# Tuning a helical minibinder against YceD

The target is YceD, the large ribosomal RNA subunit accumulation protein of Granulosicoccus, possibly represented here by a single domain. Its site combines hydrophobic patches with an acidic stretch of helix, strand and loop.

Target sequence: MVKALPQRFKPELLAREGTRFELVLPQSQLKRLSGILASSNNDVQVSALFSRLKNHIVISGRLETRFTLICQRCLEPMDFDVSEPFELIFVDDELKAEELPKEFDPVILDDQGHIHVVDLFEDEVILHVPEVPKHSDMSACNQGPTEFGDLPVEVEEGKPNPFAALKKLNLH

Starting binder, 76 residues: QERRELEEEEREAIRSYEFFEALLEYFEEEAEGSKRKDEKESFERFEFRIRRRMERLFEKILELREEFEEEEEEEQ

The binder's first helix initially lies against target Ile36, Glu131, Phe163 and Leu166, while its arginine-rich second helix faces target Asp105, Asp119, Glu124 and Leu127. All structures and binding effects described here are computed, not measured. Each candidate mutates the best binder so far, called the parent sequence, and is compared with it.

## Candidate 1

With p.Glu18Ala/p.Glu29Gln/p.Glu30Lys, the ranking is essentially unchanged. Binder Ala18 only grazes target Leu166 and Leu169, as glutamate did. Position 29 stays out of contact, and the new Lys30 just brushes target Pro160. These first-helix charges seem too peripheral to matter much, and the parent sequence stays.

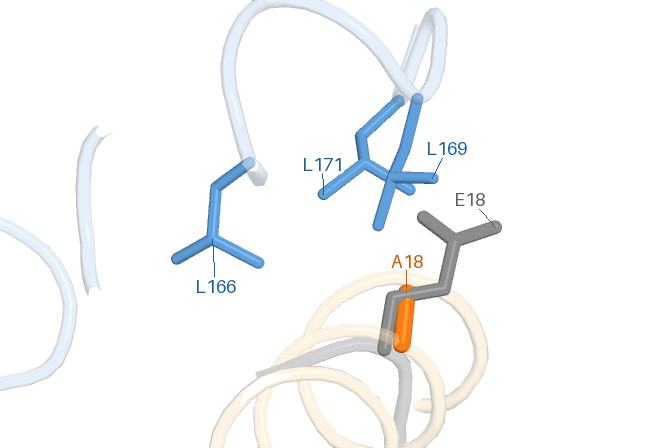
The p.Glu18Ala mutation near target Leu166, Leu169 and Leu171, with the old side chain gray, the new one orange and target residues blue. Each close-up shows one of several predicted models, with close polar atoms joined by dashes; some don't hold up in repeat predictions, and the text doesn't count them.

## Candidate 2

The combination p.Phe19Ile/p.Arg52Trp/p.Arg53Val ranks worse. The smaller Ile19 keeps target Glu131 but loses Phe163 and Leu166. Binder Trp52 retains arginine's hydrogen bond to the backbone of target Phe104, but not those to Ala97 and Pro101. Binder Val53 gives up both the salt bridge to target Asp105 and contact with Leu127. Any of these losses could contribute.

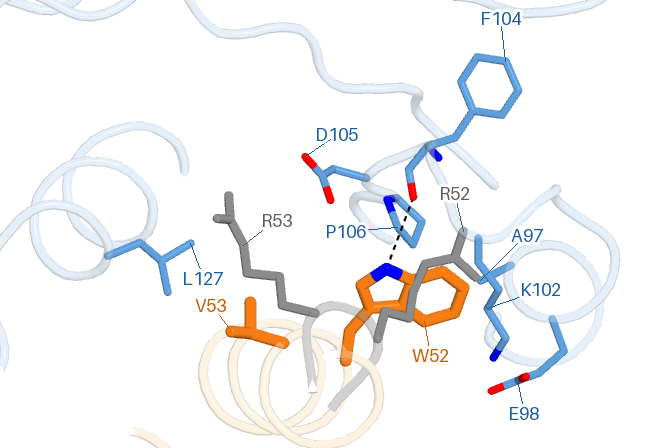
Mutations p.Arg52Trp/p.Arg53Val beside target Ala97, Phe104, Asp105 and Leu127.

## Candidate 3

Alone, p.Arg56Gly is predicted to be harmless. Binder Arg56 rests against target Lys102 and hydrogen-bonds to its backbone, whereas glycine does neither. Binder Arg52 gains a backbone hydrogen bond to target Leu100, perhaps compensating. Arg56 looks dispensable, but without a gain the parent sequence is kept.

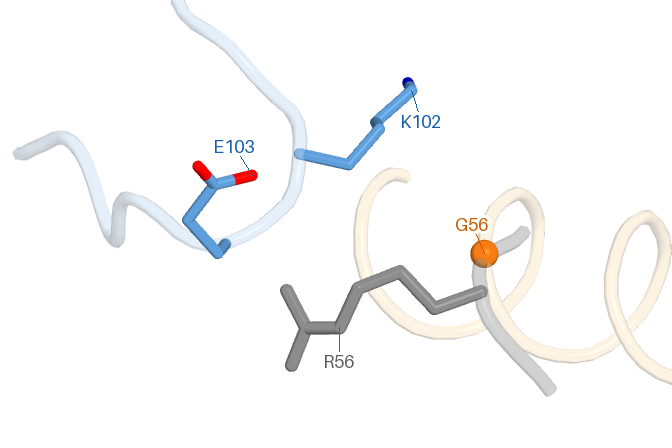
The p.Arg56Gly mutation next to target Lys102 and Glu103.

## Candidate 4

The mutation p.Arg53Tyr is expected to reduce affinity. Tyrosine still touches target Leu127, but offers Asp105 a neutral hydrogen bond in place of a salt bridge. Binder Phe19 and Ala22 also lose target Leu166. This single change suggests that the acidic partner prefers a positive charge at position 53.

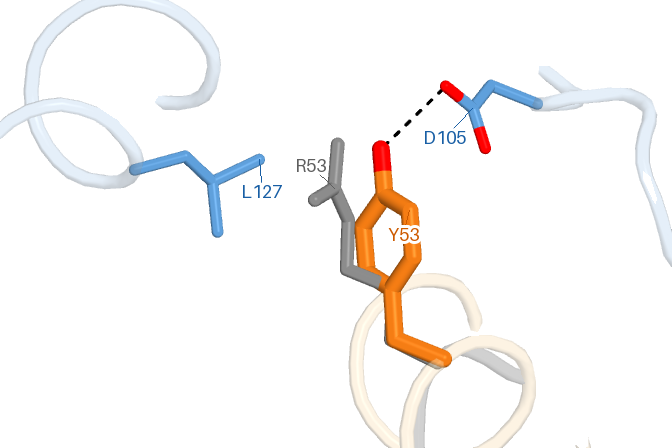
The p.Arg53Tyr mutation with target Asp105 and Leu127.

## Candidate 5

By the score, p.Glu30Asp/p.Ser42Phe/p.Arg53Glu is far inferior. Binder position 30 remains out of contact, and Phe42 leans on target Asp119, which serine scarcely reached. Binder Glu53 replaces the salt bridge with a negative charge close to target Asp105, and the binder moves. Repulsion is a plausible cause, though the mutations are not separated.

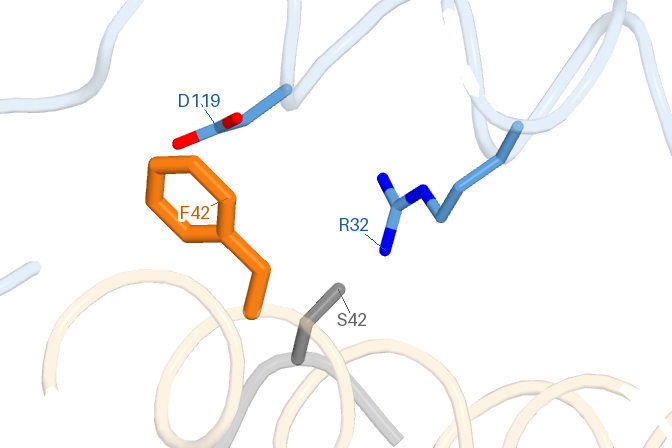
The p.Ser42Phe mutation near target Arg32 and Asp119.

## Candidate 6

The set p.Ala22Val/p.Tyr26Gln/p.Arg45Tyr is predicted to be harmful. The binder repositions, and Val22, although larger than alanine, loses target Leu166. Binder Gln26 only skims target Gly35 and Ile36, where the tyrosine ring lay against Ile36 and Pro162. Binder Tyr45 trades a salt bridge with target Asp119 for contact with Ile108. Poorer hydrophobic packing along the first helix may explain the decline.

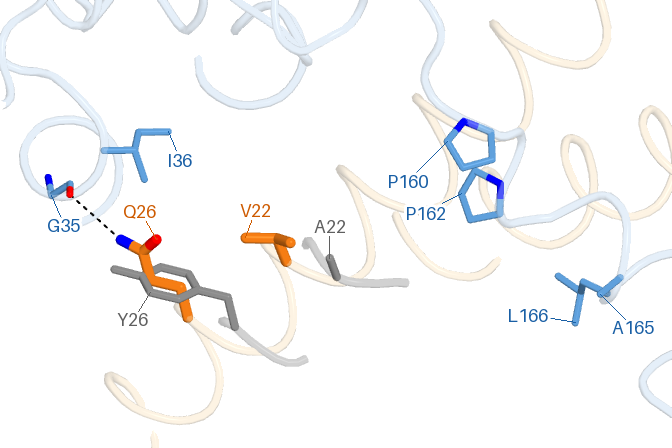
Mutations p.Tyr26Gln/p.Ala22Val near target Gly35, Ile36, Pro162 and Leu166.

## Candidate 7

Next, p.Phe46His/p.Arg49His/p.Arg52Ala ranks far worse. No reliable binding arrangement emerges, so only the old contacts can be read. Binder Phe46 covered target Asp123, Ile126 and Leu127, Arg49 paired with target Asp105 and Glu124, and Arg52 hydrogen-bonded to the target backbone. Histidine is more polar than phenylalanine and, unlike arginine, short and mostly uncharged, while alanine's side chain cannot hydrogen-bond. The combined loss is probably too much.

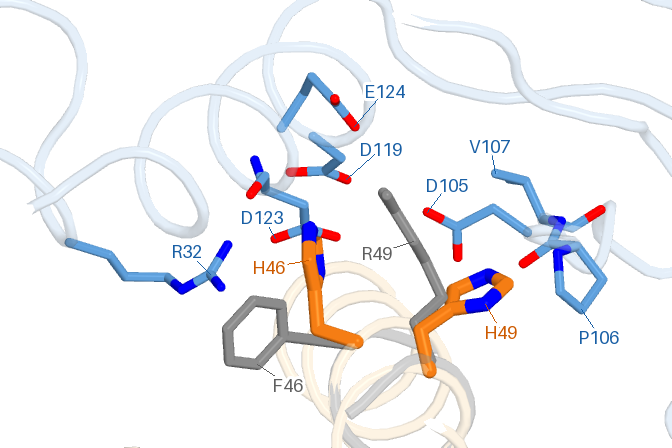
Mutations p.Phe46His/p.Arg49His, overlaid on the parent's pose, near target Asp105, Asp123 and Glu124.

## Candidate 8

The trio p.Arg45Glu/p.Phe48Gly/p.Ile50Val is predicted to be tolerated, with no net change. Binder Glu45 switches salt-bridge partners from target Asp119 to target Arg8. Binder Gly48 abandons the ring's contacts, including target Glu94 and Ile108, and Val50 hardly reaches target Leu127. Binder Arg52 exchanges its backbone hydrogen bonds for a salt bridge to target Glu94. The new pairings may offset the losses, and the parent sequence stands.

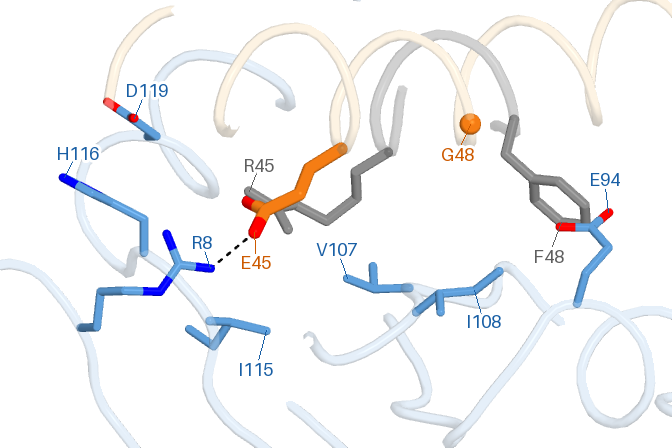
Mutations p.Phe48Gly/p.Arg45Glu near target Arg8, Glu94, Ile108 and Asp119.

## Candidate 9

On its own, p.Ser42His is expected to enhance affinity. Serine made only glancing contact, whereas histidine hydrogen-bonds to target Arg32 and Asp123 and rests on Asp119. Its ring can both donate and accept hydrogen bonds, which likely suits this patch of mixed charge. As the binder resettles, its Arg45 leaves the Asp119 salt bridge for target Ile108 and Asp110. This candidate becomes the parent sequence.

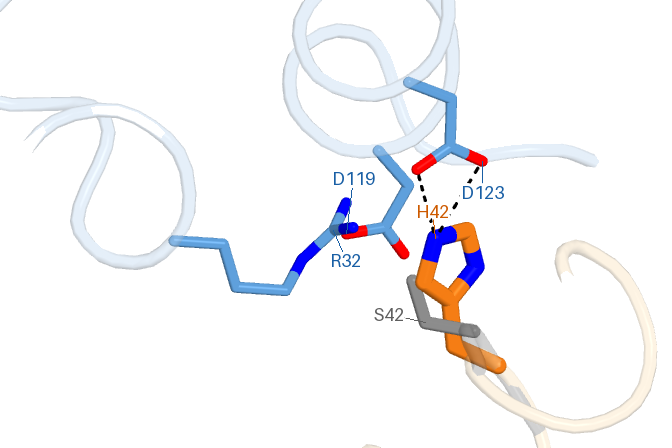
The p.Ser42His mutation among target Arg32, Asp119 and Asp123.

## Candidate 10

The combination p.Arg15Tyr/p.Phe19Tyr/p.Phe48Val is superior by the score. Binder Arg15 scarcely met target Glu131, but Tyr15 spreads across Glu131, Val132 and Leu169. With the binder slightly or substantially repositioned, Tyr19 holds target Glu131 and recovers Leu166. The smaller Val48 keeps target Glu94 and Ile108 while releasing Ala97 and Glu98. Broader aromatic coverage may drive the gain, though no mutation is isolated. All three are carried forward.

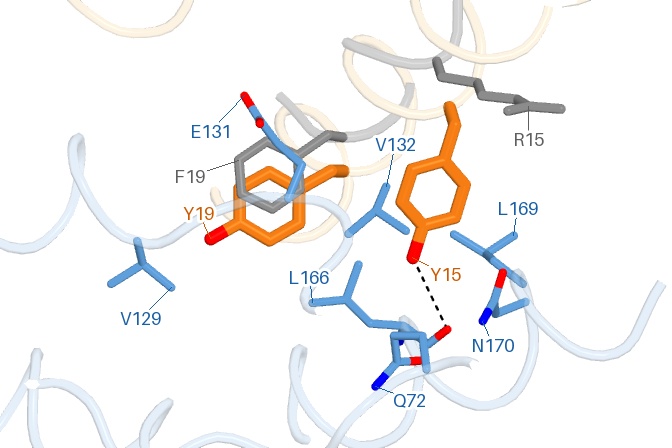
Mutations p.Phe19Tyr/p.Arg15Tyr beside target Glu131, Val132, Leu166 and Leu169.

## Candidate 11

The mutations p.Tyr19Arg/p.Arg49Ile/p.Arg56Glu are predicted to be severely damaging, and the binder cannot be placed with confidence. They remove the ring against target Glu131 and Leu166, the salt bridges to target Asp105 and Glu124, and the side chain that met target Lys102. Since glycine was tolerated at binder position 56, suspicion falls more on positions 19 and 49, although an added negative charge could also matter.

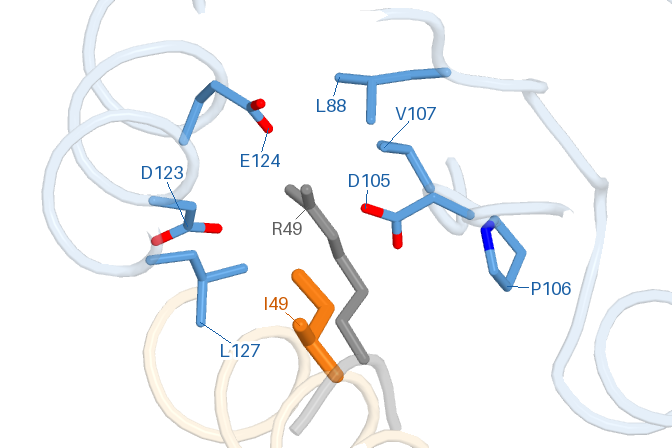
The p.Arg49Ile mutation, overlaid on the parent's pose, near target Asp105, Val107 and Glu124.

## Candidate 12

With p.Leu23Val/p.Tyr26Phe/p.Phe46Asn, the binder ranks far worse and has no dependable modelled position. In the parent sequence, Leu23 grazes target Ile126, Tyr26 meets target Pro160, and Phe46 covers target Asp123, Ile126 and Leu127. The first two mutations are conservative, so putting small, polar asparagine over that largely hydrophobic patch is the likeliest cause, though unproven.

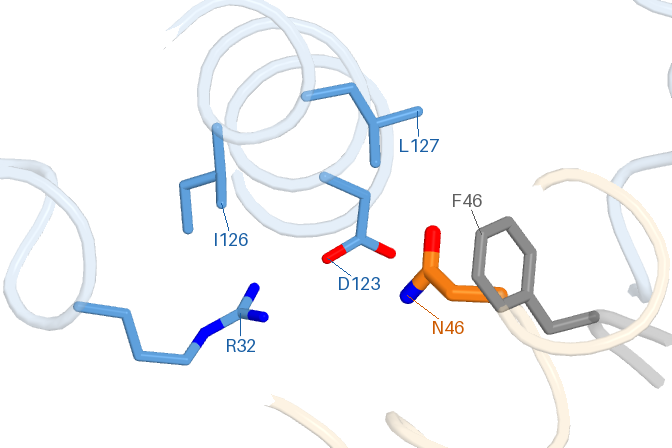
The p.Phe46Asn mutation near target Asp123, Ile126 and Leu127.

## Candidate 13

Applied to the current parent sequence, p.Arg53Tyr again ranks worse. Tyrosine keeps target Leu127 but reduces the Asp105 salt bridge to a hydrogen bond, and binder Arg49 loses target Val107. The same outcome in two backgrounds strengthens the inference that charge matters here.

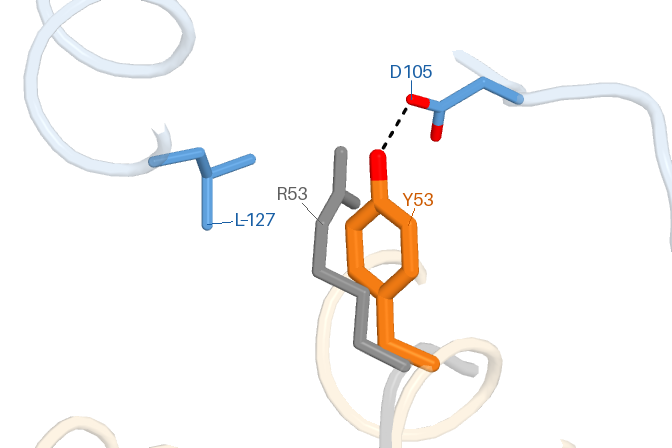
The p.Arg53Tyr mutation beside target Asp105 and Leu127.

## Candidate 14

Together, p.Glu10Tyr/p.Ser16Ala/p.Arg56Lys are predicted to be advantageous. Binder position 10 still has no stable partner, Ala16 touches target Glu131 as serine did, and Lys56 preserves arginine's interactions with target Lys102. These local contacts do not explain the gain. It may arise elsewhere, as binder Glu8 and Glu12 form salt bridges with target Lys134 and binder Phe20 reaches target Glu131. The candidate becomes the parent sequence.

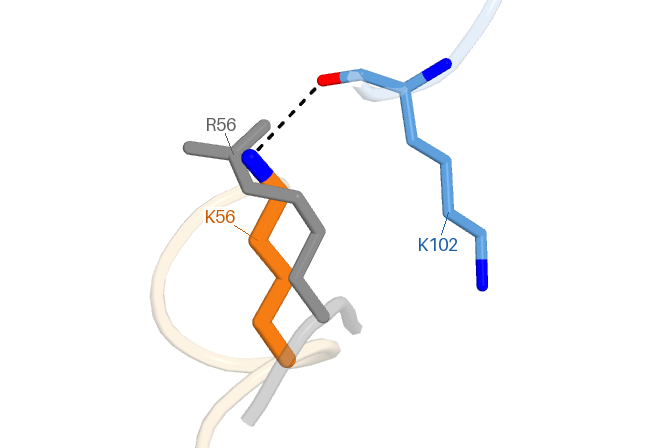
The p.Arg56Lys mutation next to target Lys102.

## Candidate 15

The set p.Tyr26Pro/p.Phe27Val/p.Arg53Ile is expected to reduce affinity sharply. The binder shifts, and its position 26 leaves target Gly35, Ile36 and Phe163 for Leu169. Proline also tends to disrupt helices. Binder Val27 loses the ring's contacts with target Arg32 and Ile126, while Ile53 drops the salt bridge to target Asp105 and only brushes Leu127. Both helices probably suffer.

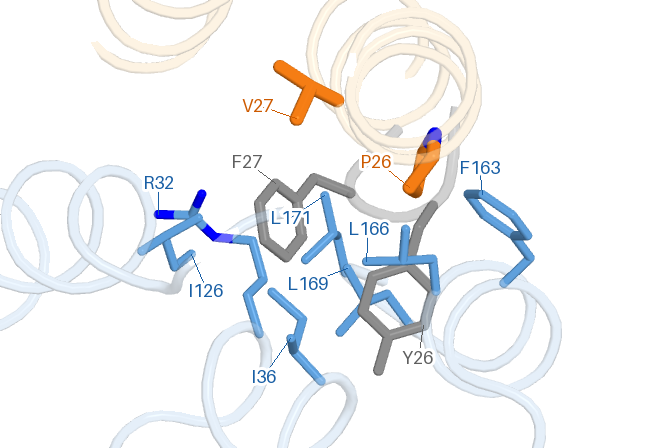
Mutations p.Tyr26Pro/p.Phe27Val near target Arg32, Ile36, Ile126 and Phe163.

## Candidate 16

The mutations p.Arg11Val/p.Ala22Arg/p.Glu59Lys leave the ranking about level. Binder position 11 is out of contact either way. Binder Arg22 gives up alanine's fit against target Phe163 and Leu166 and merely grazes Lys167. Binder Lys59 loses glutamate's salt bridge to target Lys102, but binder Glu55 takes it over, perhaps cushioning the change. The parent sequence is retained.

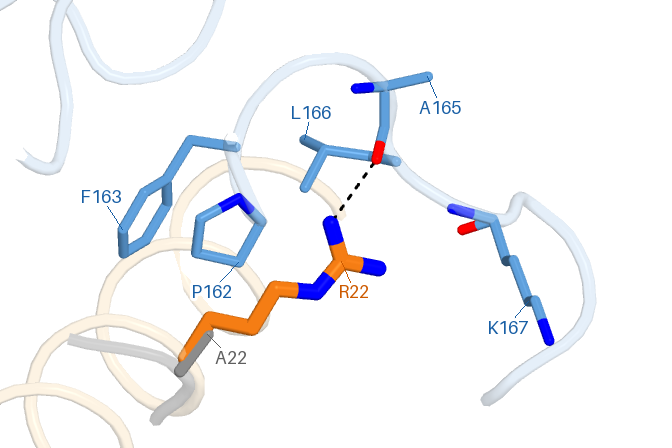
The p.Ala22Arg mutation near target Phe163, Leu166 and Lys167.

## The resulting design

Candidate 14 is the best overall, ranking far better than the starting binder, with a confidently predicted interface. It carries p.Glu10Tyr/p.Arg15Tyr/p.Ser16Ala/p.Phe19Tyr/p.Ser42His/p.Phe48Val/p.Arg56Lys.

Final sequence: QERRELEEEYREAIYAYEYFEALLEYFEEEAEGSKRKDEKEHFERFEVRIRRRMEKLFEKILELREEFEEEEEEEQ

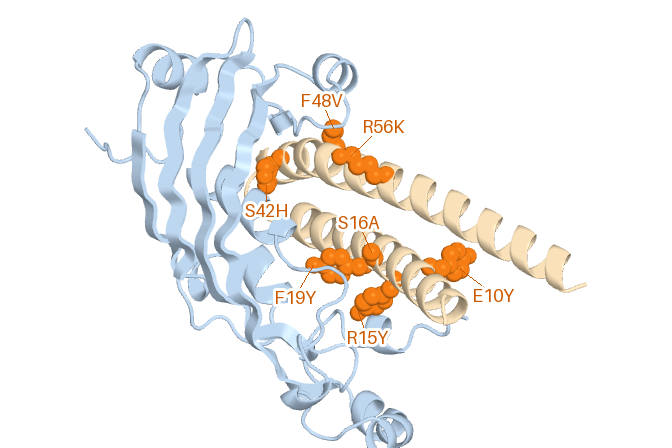
The final complex, with the target pale blue, the binder pale orange and side chains that differ from the start as orange spheres.

## What this target wants

On the binder's second helix, the predictions favor arginine at 53, facing target Asp105, and histidine at 42, hydrogen-bonding to target Asp123. Single mutations support both. Grouped mutations also argue for keeping binder Phe46 over target Ile126 and Leu127, Arg49 between target Asp105 and Glu124, and Arg52 beside the target backbone around Pro101.

On the first helix, the models favor aromatic coverage, again from grouped changes. Binder Tyr15 and Tyr19 lie along target Glu131 and nearby leucines, Tyr26 against target Ile36 and Phe163, and Phe27 against target Arg32 and Ile126. Binder glutamates at 8 and 12 complement target Lys134.

Binder positions 45, 48 and 56 appear more forgiving, and 48 needs no large ring. The predictions argue against neutral or acidic residues at 53, losing the charge at 49, polar replacements at 46, and stripping the first helix of its rings or interrupting it with proline.